Side-chain changes in a minibinder against KPN78578_01240

The target was the UPF0231 protein KPN78578_01240.

Target sequence: MDYEFLRDITGVVKVRMSMDHEAIGHWFNEEVKGNLALLDEVEQAARTVKGSERSWQRAGHEYTLWLDGEEVMIRANQLEFSGDEIEEGMSYYDEESLSLCGVEDFLQVVAAYREFMQQR

Starting minibinder sequence: GPDLVAEYAKILAAGEKEFLAELDAAGDNPEKMIWILQRRIAISMQDGIRLGKDNGIIPEENPELVDRMKAYQNALAKRMQAEVKRRLQ

The predicted pose of the binder on its target:
Amino acid sequence: MDYEFLRDITGVVKVRMSMDHEAIGHWFNEEVKGNLALLDEVEQAARTVKGSERSWQRAGHEYTLWLDGEEVMIRANQLEFSGDEIEEGMSYYDEESLSLCGVEDFLQVVAAYREFMQQR
Amino acid sequence: GPDLVAEYAKILAAGEKEFLAELDAAGDNPEKMIWILQRRIAISMQDGIRLGKDNGIIPEENPELVDRMKAYQNALAKRMQAEVKRRLQ
């Protein structure tokens, strides 16, 4: 899973993920936006569910992060599936709206983001 | 290149068999079925991107190939969604 961090001329940090993980980058850029306390919550959730069958999720404004002991999924909130009912049709899925990765790979991106945010 | 769409179709067919087995094992748990569906859709997209990357495909230079692969992936996603809907009725 490839990623890079960019700082624009206004000082705003952006995350660019590899093509198959674009929604992860969008989650950092639209939900995290330098809020390291949110990352603390996610890392704590990952530790809590590790080695169990439990899962955890956090709905943001535009993206929801889901994780269990092995995987992280990020999905756009505009996707029309709910846990209570099945919609008759689905929105078009693409790499900007849905991404899946391993928890360990995700936590490596989180750690790198923290380190990049501390520069300057 | 030749046969990348055929290779992708084989990968998708194998994934669809695994999806059905996972649904069978999930029983009547709606939240688990929806999770399986979304996870399998994500895997199918990743498989297509990896197959193209492993074969040196630059998506911007191969729009017709990308469109054909996306058509296969979209068809799979629709079939999987329909199957989950059918089981949850």

All structures and binding outcomes described here were computed, and none was measured experimentally.

The first trial changed the binder at R39->K and K70->Q, and the variant behaved in the predictions as a poorer binder than its parent, the starting design. Binder R39, in helix 2, had formed a salt bridge with target E71 and rested against target L100. Lysine kept only the L100 contact, perhaps because it is shorter and lacks arginine's broad charged end. Binder position 70, in helix 3, only grazed the target before and after. Elsewhere, binder Q46, K53 and K85 lost their contacts with target H21, D2 and I86, respectively. Neither change was kept.

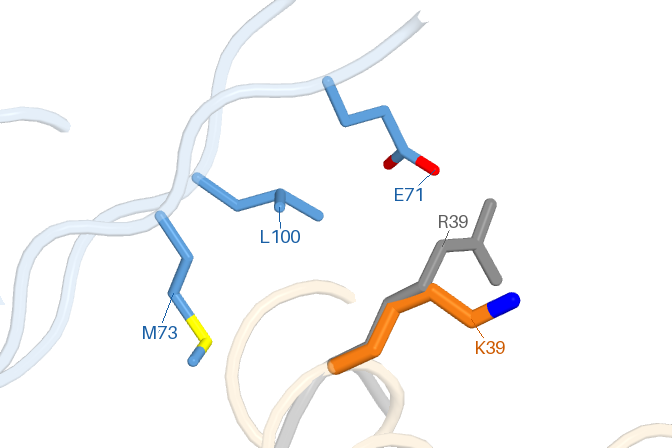
Binder R39->K is shown with target E71, M73 and L100, with the old side chain in gray, the new one in orange and target residues in blue. These views use one predicted model apiece and draw its polar contacts as dashes; the description keeps to bonds found in a majority of the models.

Versus the parent, the variant with I34->F and M45->H was predicted to be the weaker binder. Binder I34 had leaned on target F81, whereas phenylalanine found no stable partner. Binder M45 had lain against target D94 and L98; histidine instead hydrogen-bonded to target D20 and Y93 and touched E95. The binder shifted, and its L37 also left target F81. The new polar bonds may not have repaid the lost nonpolar packing, and the parent was retained.

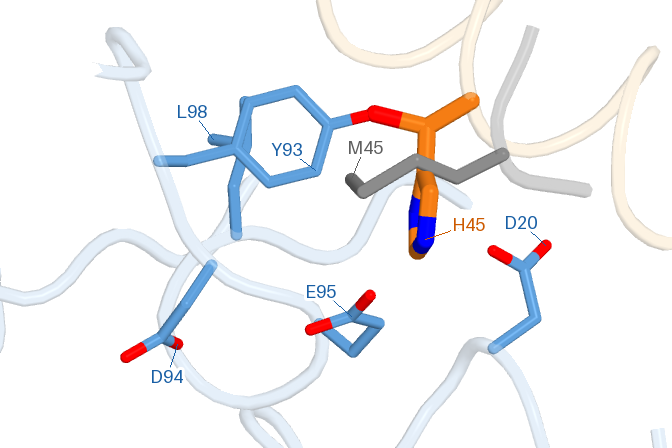
Binder M45->H is shown with target D20, Y93, D94, E95 and L98.

With L37->V and A42->I in place, the target was expected to be held more weakly. Binder V37 still reached target F81. Binder A42 had touched target L98, and isoleucine extended that contact to M73, S99 and L100. However, neighbouring binder I41 came off target L98, and the polar links to target H21 and D2 disappeared. The extra bulk may have gained its contacts at its neighbours' expense. Both changes were dropped.

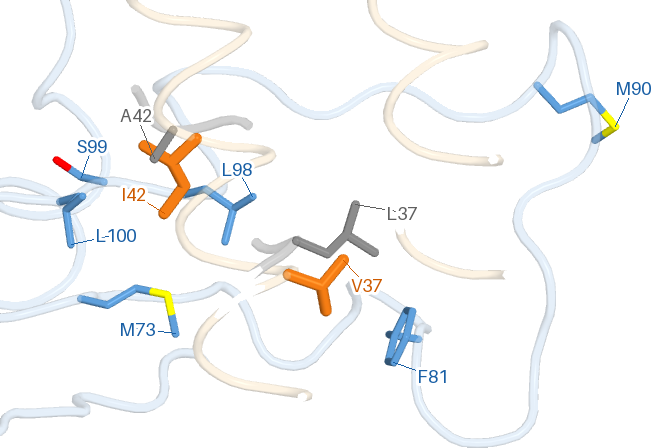
Binder A42->I and L37->V are shown with target M73, F81, M90, L98, S99 and L100.

When the binder carried M45->S and K85->L, its predicted affinity fell. Binder S45 only brushed target Y92, Y93 and D94, giving up methionine's packing against D94 and L98. In helix 3, binder position 85 moved from target I86 to F81, and the binder settled differently. Serine was probably too short to cover the surface methionine had covered, though the trial did not separate the two changes. The parent stood.

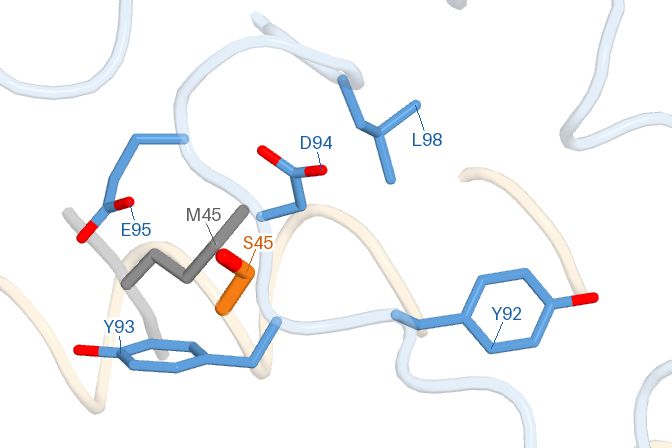
Binder M45->S is shown with target Y92, Y93, D94, E95 and L98.

The variant with L37->Y and A42->V was modelled as a compromised binder. Binder Y37 stayed against target F81, while binder V42 spread from target L98 onto S99 and L100. The pose moved, binder K85 traded target I86 for F81, and the links to target H21 and D2 broke. As with isoleucine, a branched residue at binder position 42 touched more of the target without a better outcome, suggesting that space there was limited. The pair was discarded.

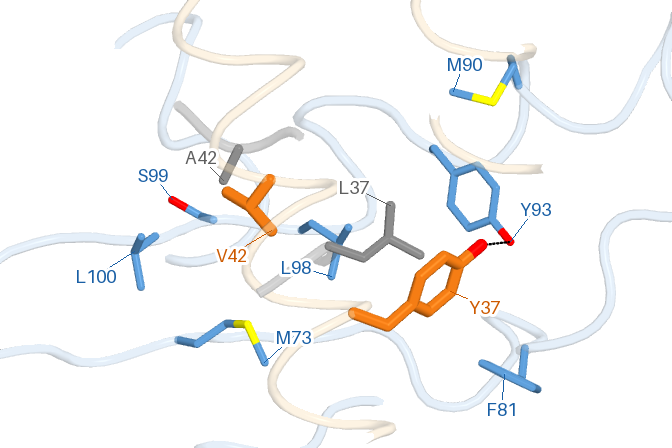
Binder A42->V and L37->Y are shown with target residues including F81, L98, S99 and L100.

Against the parent, the I34->E and Q81->A variant was computed to bind less well. Binder I34 and Q81 had both contacted target F81, and the glutamine had also reached target M90. Glutamate made no lasting contact, and alanine only skimmed target I86. The binder shifted so that its Q38 and I41 met target F81 instead. A charged group and a lone methyl were plausibly poor cover for that aromatic ring, and neither went forward.

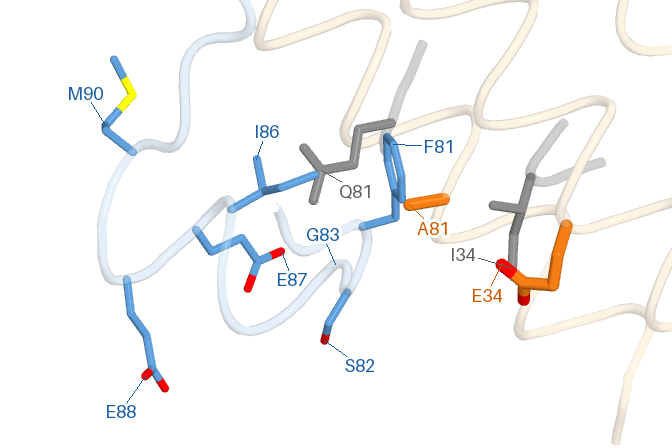
Binder Q81->A and I34->E are shown with target residues including F81, I86 and M90.

With Q46->L and G52->L, the predicted hold on the target loosened. Binder Q46 had hydrogen-bonded to target H21 and the backbone of target L100. Leucine, whose side chain cannot make such bonds, simply rested against L100. Binder position 52 had no consistent partner in either form. The pose changed, taking binder I34 and L37 off target F81 and binder I41 off target Y93, so the cost could not be assigned to the hydrogen bonds alone. The parent was kept.

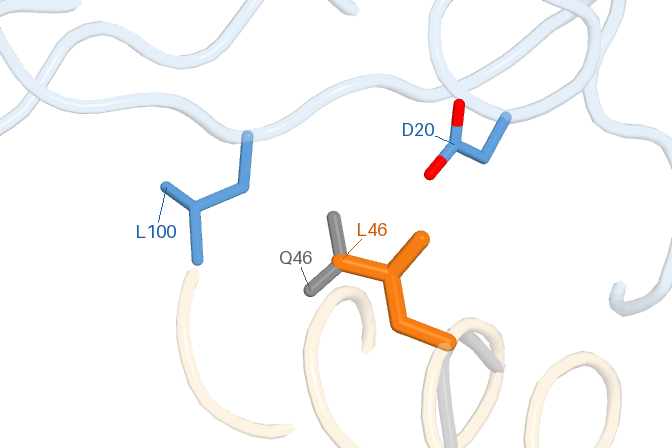
Binder Q46->L is shown with target D20 and L100, with the old binder laid onto the new pose.

For a binder carrying L37->M and A42->Y, predicted affinity fell sharply. The parent's L37 and A42 had contacted target F81 and L98, respectively, but the variant could not be placed reliably, so its contacts offered no explanation. One inference was that a tyrosine ring did not fit where alanine had sat. Both changes were rejected.

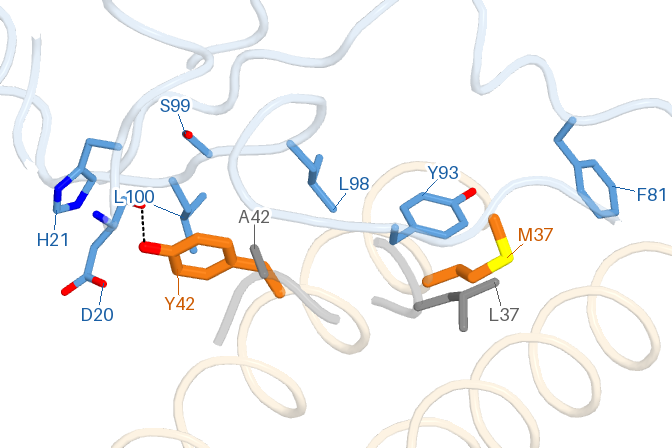
Binder A42->Y and L37->M are shown with target residues including F81, Y93, L98 and L100.

The M45->N and L88->F variant behaved as a weaker binder in the predictions. Binder N45 made only glancing contact along target Y92 to E95 and no longer reached L98. Binder F88 found target G83, where leucine had lacked a regular partner, but the pose shifted and binder I49 left target M19. Like histidine and serine, asparagine pointed to a preference for a long nonpolar side chain at binder position 45. The parent remained in place.

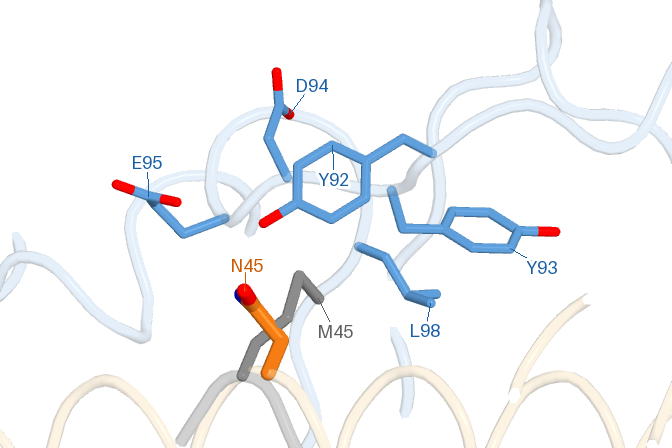
Binder M45->N is shown with target Y92, Y93, D94, E95 and L98.

Compared with the parent, the I41->V and Q46->V variant was expected to be the poorer binder. Binder I41 had packed against target Y93 and L98, and valine, just one carbon smaller, held neither. Binder V46 lost glutamine's hydrogen bonds and scarcely reached target L100. Both shorter side chains seemed to withdraw from the target without making anything in return, and neither was adopted.

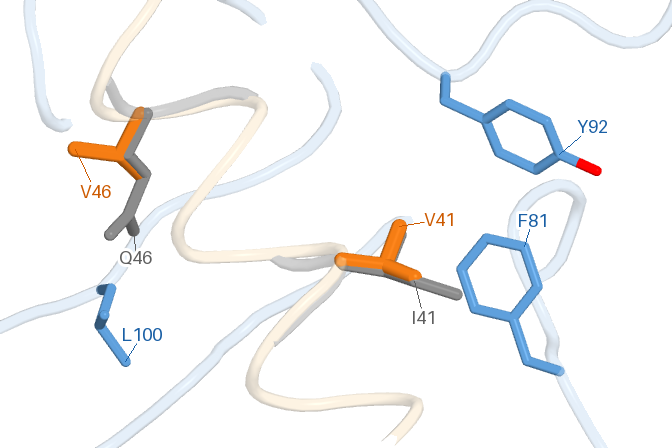
Binder I41->V and Q46->V are shown with target F81, Y92 and L100, with the old binder laid onto the new pose.

With Q38->I and Q46->S, the target was predicted to be held less tightly. Binder Q38 had touched target M73, and isoleucine added R75 and F81. Binder S46, however, had no stable contact, and binder L37, I43 and I49 parted from target F81, L100 and M19, respectively. Any benefit at binder position 38 was apparently outweighed by losses along the same helix. The parent was unchanged.

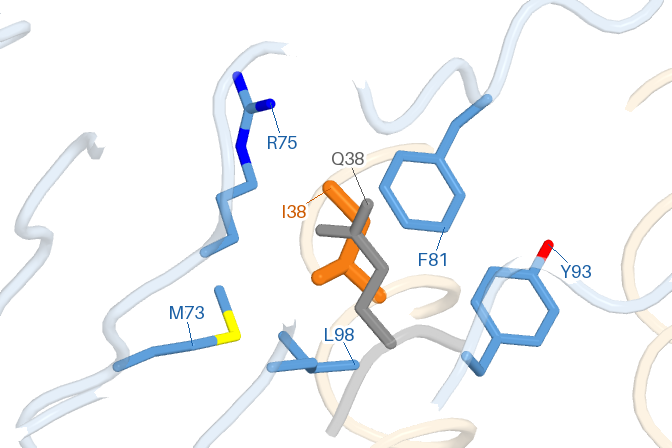
Binder Q38->I is shown with target M73, R75, F81, Y93 and L98.

When the binder carried A42->F and Q46->M, its computed affinity dropped steeply. No dependable pose emerged to show what became of the parent's packing against target L98 or its hydrogen bonds to target H21 and L100. This trial shared an aromatic ring at binder position 42 with the earlier large loss, making crowding there the likelier cause, though an unproven one. The pair was set aside.

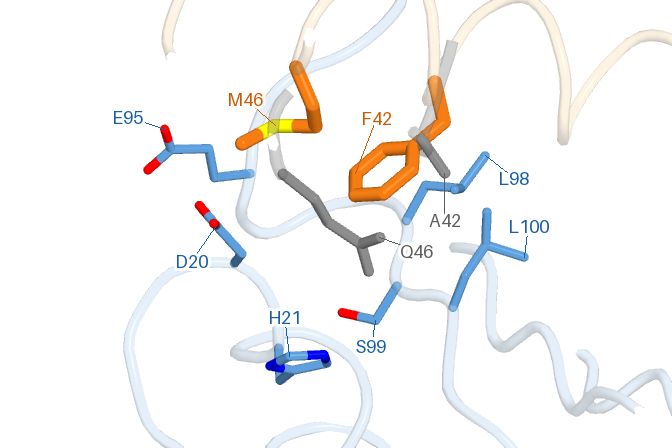
Binder A42->F and Q46->M are shown with target D20, H21, E95, L98, S99 and L100.

The variant with I41->F and Q81->M was modelled as an impaired binder. Binder F41 kept target Y93 and L98 and added F81 and M90, while binder M81 added target I86 to glutamine's contacts. Those local gains did not explain the result. The larger ring may have displaced the helix, since the pose shifted and binder I34, Q46 and I49 lost target F81, H21 and M19, respectively. Neither change was retained.

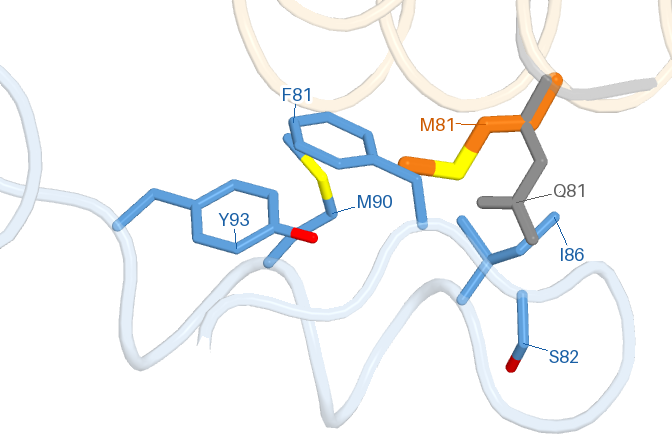
Binder Q81->M is shown with target F81, S82, I86, M90 and Y93, with the old binder laid onto the new pose.

Versus the parent, the Q38->Y and Q46->M variant was predicted to be the stronger binder. Where binder Q38 had touched only target M73, tyrosine lay against M73, R75, Y93 and L98 and hydrogen-bonded to the backbone of target L79. A broad ring with a polar tip appeared well suited to this junction of strands and loops. In helix 3, binder N74 and A77 also gained target S91 and Y93, respectively.

Binder M46 rested against target L100 without glutamine's hydrogen bonds, and the salt bridge from binder K53 to target D2 was gone. The links to target H21 and D2, lost in many earlier trials, were therefore dispensable in this setting. Tyrosine looked the likelier source of the gain, but it was not tested alone. Both changes were carried forward as the new parent.

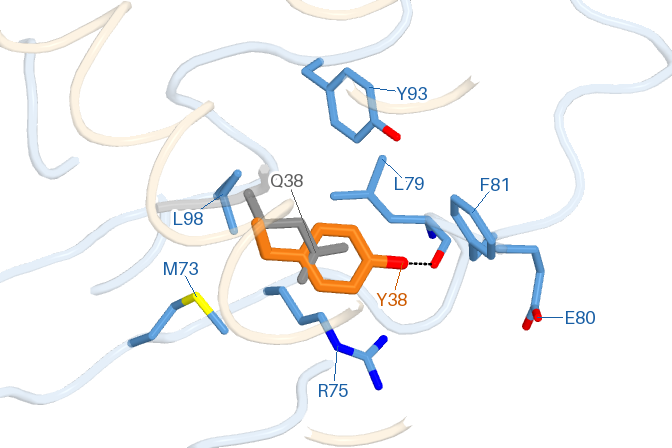
Binder Q38->Y is shown with target M73, R75, L79, E80, F81, Y93 and L98.

With A42->I and V84->I added to that parent, the target was expected to be held far more weakly. Binder I42 again spread over target M73, L98, S99 and L100, and binder I41 again lost L98, which supported the idea of crowding. Binder V84 had touched target F81, but isoleucine did not maintain the contact. Either change could have contributed to the large loss, and both were dropped.

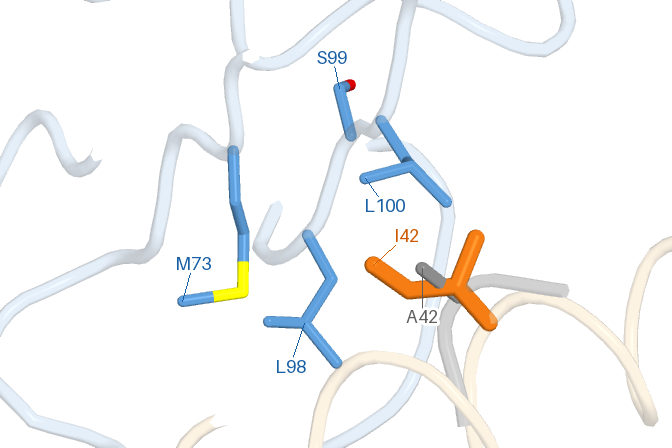
Binder A42->I is shown with target M73, L98, S99 and L100.

For a binder carrying W35->Y and R39->N, predicted affinity fell a long way. Binder W35 had covered target W66 and M73, while binder R39 had paired with target E71 and touched L100. The variant's placement was too uncertain to interpret. A smaller ring and a short, neutral amide plausibly weakened adjacent nonpolar and charged anchors together. The parent stood.

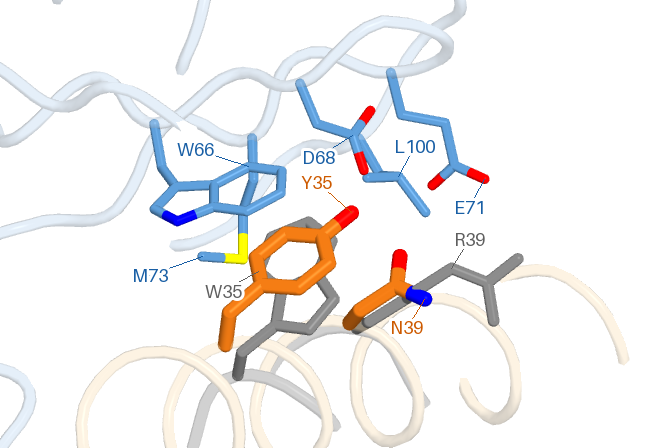
Binder W35->Y and R39->N are shown with target W66, D68, E71, M73 and L100.

The I43->L and K78->Q variant behaved in the predictions as roughly the parent's equal. Binder L43 met target L100 as isoleucine had, consistent with their similar size and chemistry. Binder position 78 stayed at the fringe, brushing target I86, E87 and E88 as lysine and I86 and M90 as glutamine. The changes were tolerated but not carried forward.

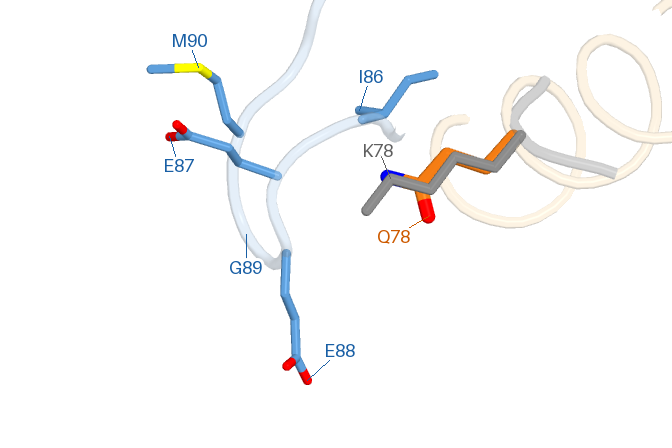
Binder K78->Q is shown with target I86, E87, E88, G89 and M90.

Relative to the parent, the K32->R and I49->R variant was computed to be the tighter binder. Binder K32 had lacked a steady partner, whereas arginine formed a salt bridge with target D68. Binder R49 kept isoleucine's packing against target M19 and E95 and made salt bridges with target D20 and E22. Its long stem and positive tip probably suited this acidic patch better than a purely nonpolar group. Binder I34 also gained target W66, and binder W35 gained target L67 and D68, although binder N74 left target S91. The two arginines' contributions were not separated, and both were kept.

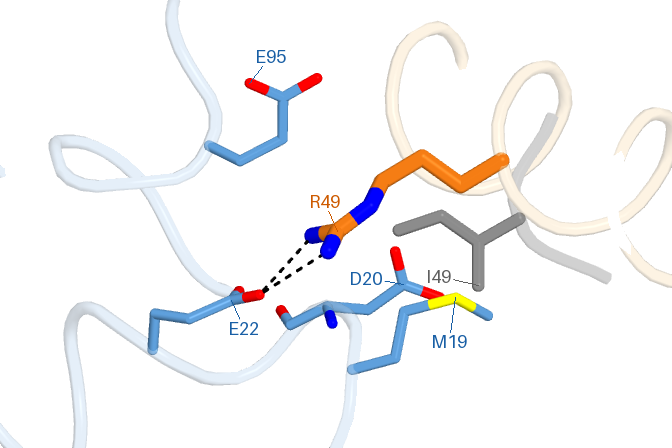
Binder I49->R is shown with target M19, D20, E22 and E95.

The best design overall combined K32->R, Q38->Y, Q46->M and I49->R. It was predicted to bind far better than the starting design, with a confidently modelled interface.

Final minibinder sequence: GPDLVAEYAKILAAGEKEFLAELDAAGDNPERMIWILYRRIAISMMDGRRLGKDNGIIPEENPELVDRMKAYQNALAKRMQAEVKRRLQ

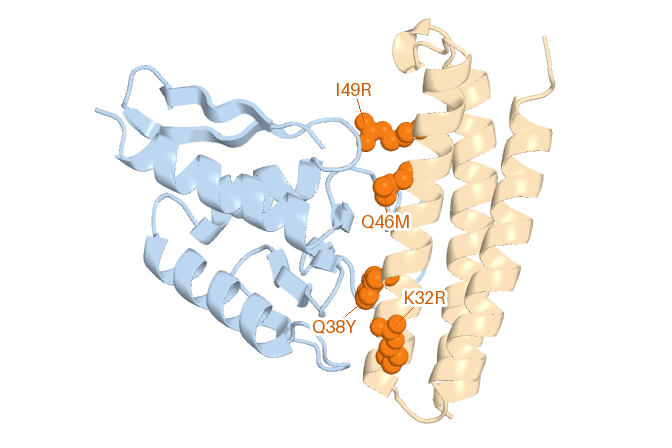
The whole final complex is shown with the target in pale blue, the binder in pale orange and the side chains that differ from the start as orange spheres.

The predictions favored a binder whose helix 2 offered a largely nonpolar face bordered by arginines. Binder W35 covered the target strands around W66 and M73, and binder Y38 combined ring packing with hydrogen bonds to the backbone of target L79 and F81. Binder I41 and M45 supplied nonpolar cover for target Y93 and L98, a small A42 sat against target L98 and L100, and binder position 43 accepted isoleucine or leucine. Binder R32, R39 and R49 met the target's acidic groups at D68, at E71, and at D20 and E22, respectively, with binder M46 also ending up against D20. Binder L37, together with Q81, V84 and L88 from helix 3, surrounded target F81.

Because every trial paired two changes, the preferences at single positions remained inferences. The predictions most consistently disfavored enlarging binder A42, with large losses for both aromatic rings tried. They also went against designs with more polar residues at binder position 45, a smaller or larger residue at 41, or replacements for W35 and R39. They favored keeping that central fit intact while placing tyrosine at binder position 38 and long, positively charged side chains opposite the target's acidic edges.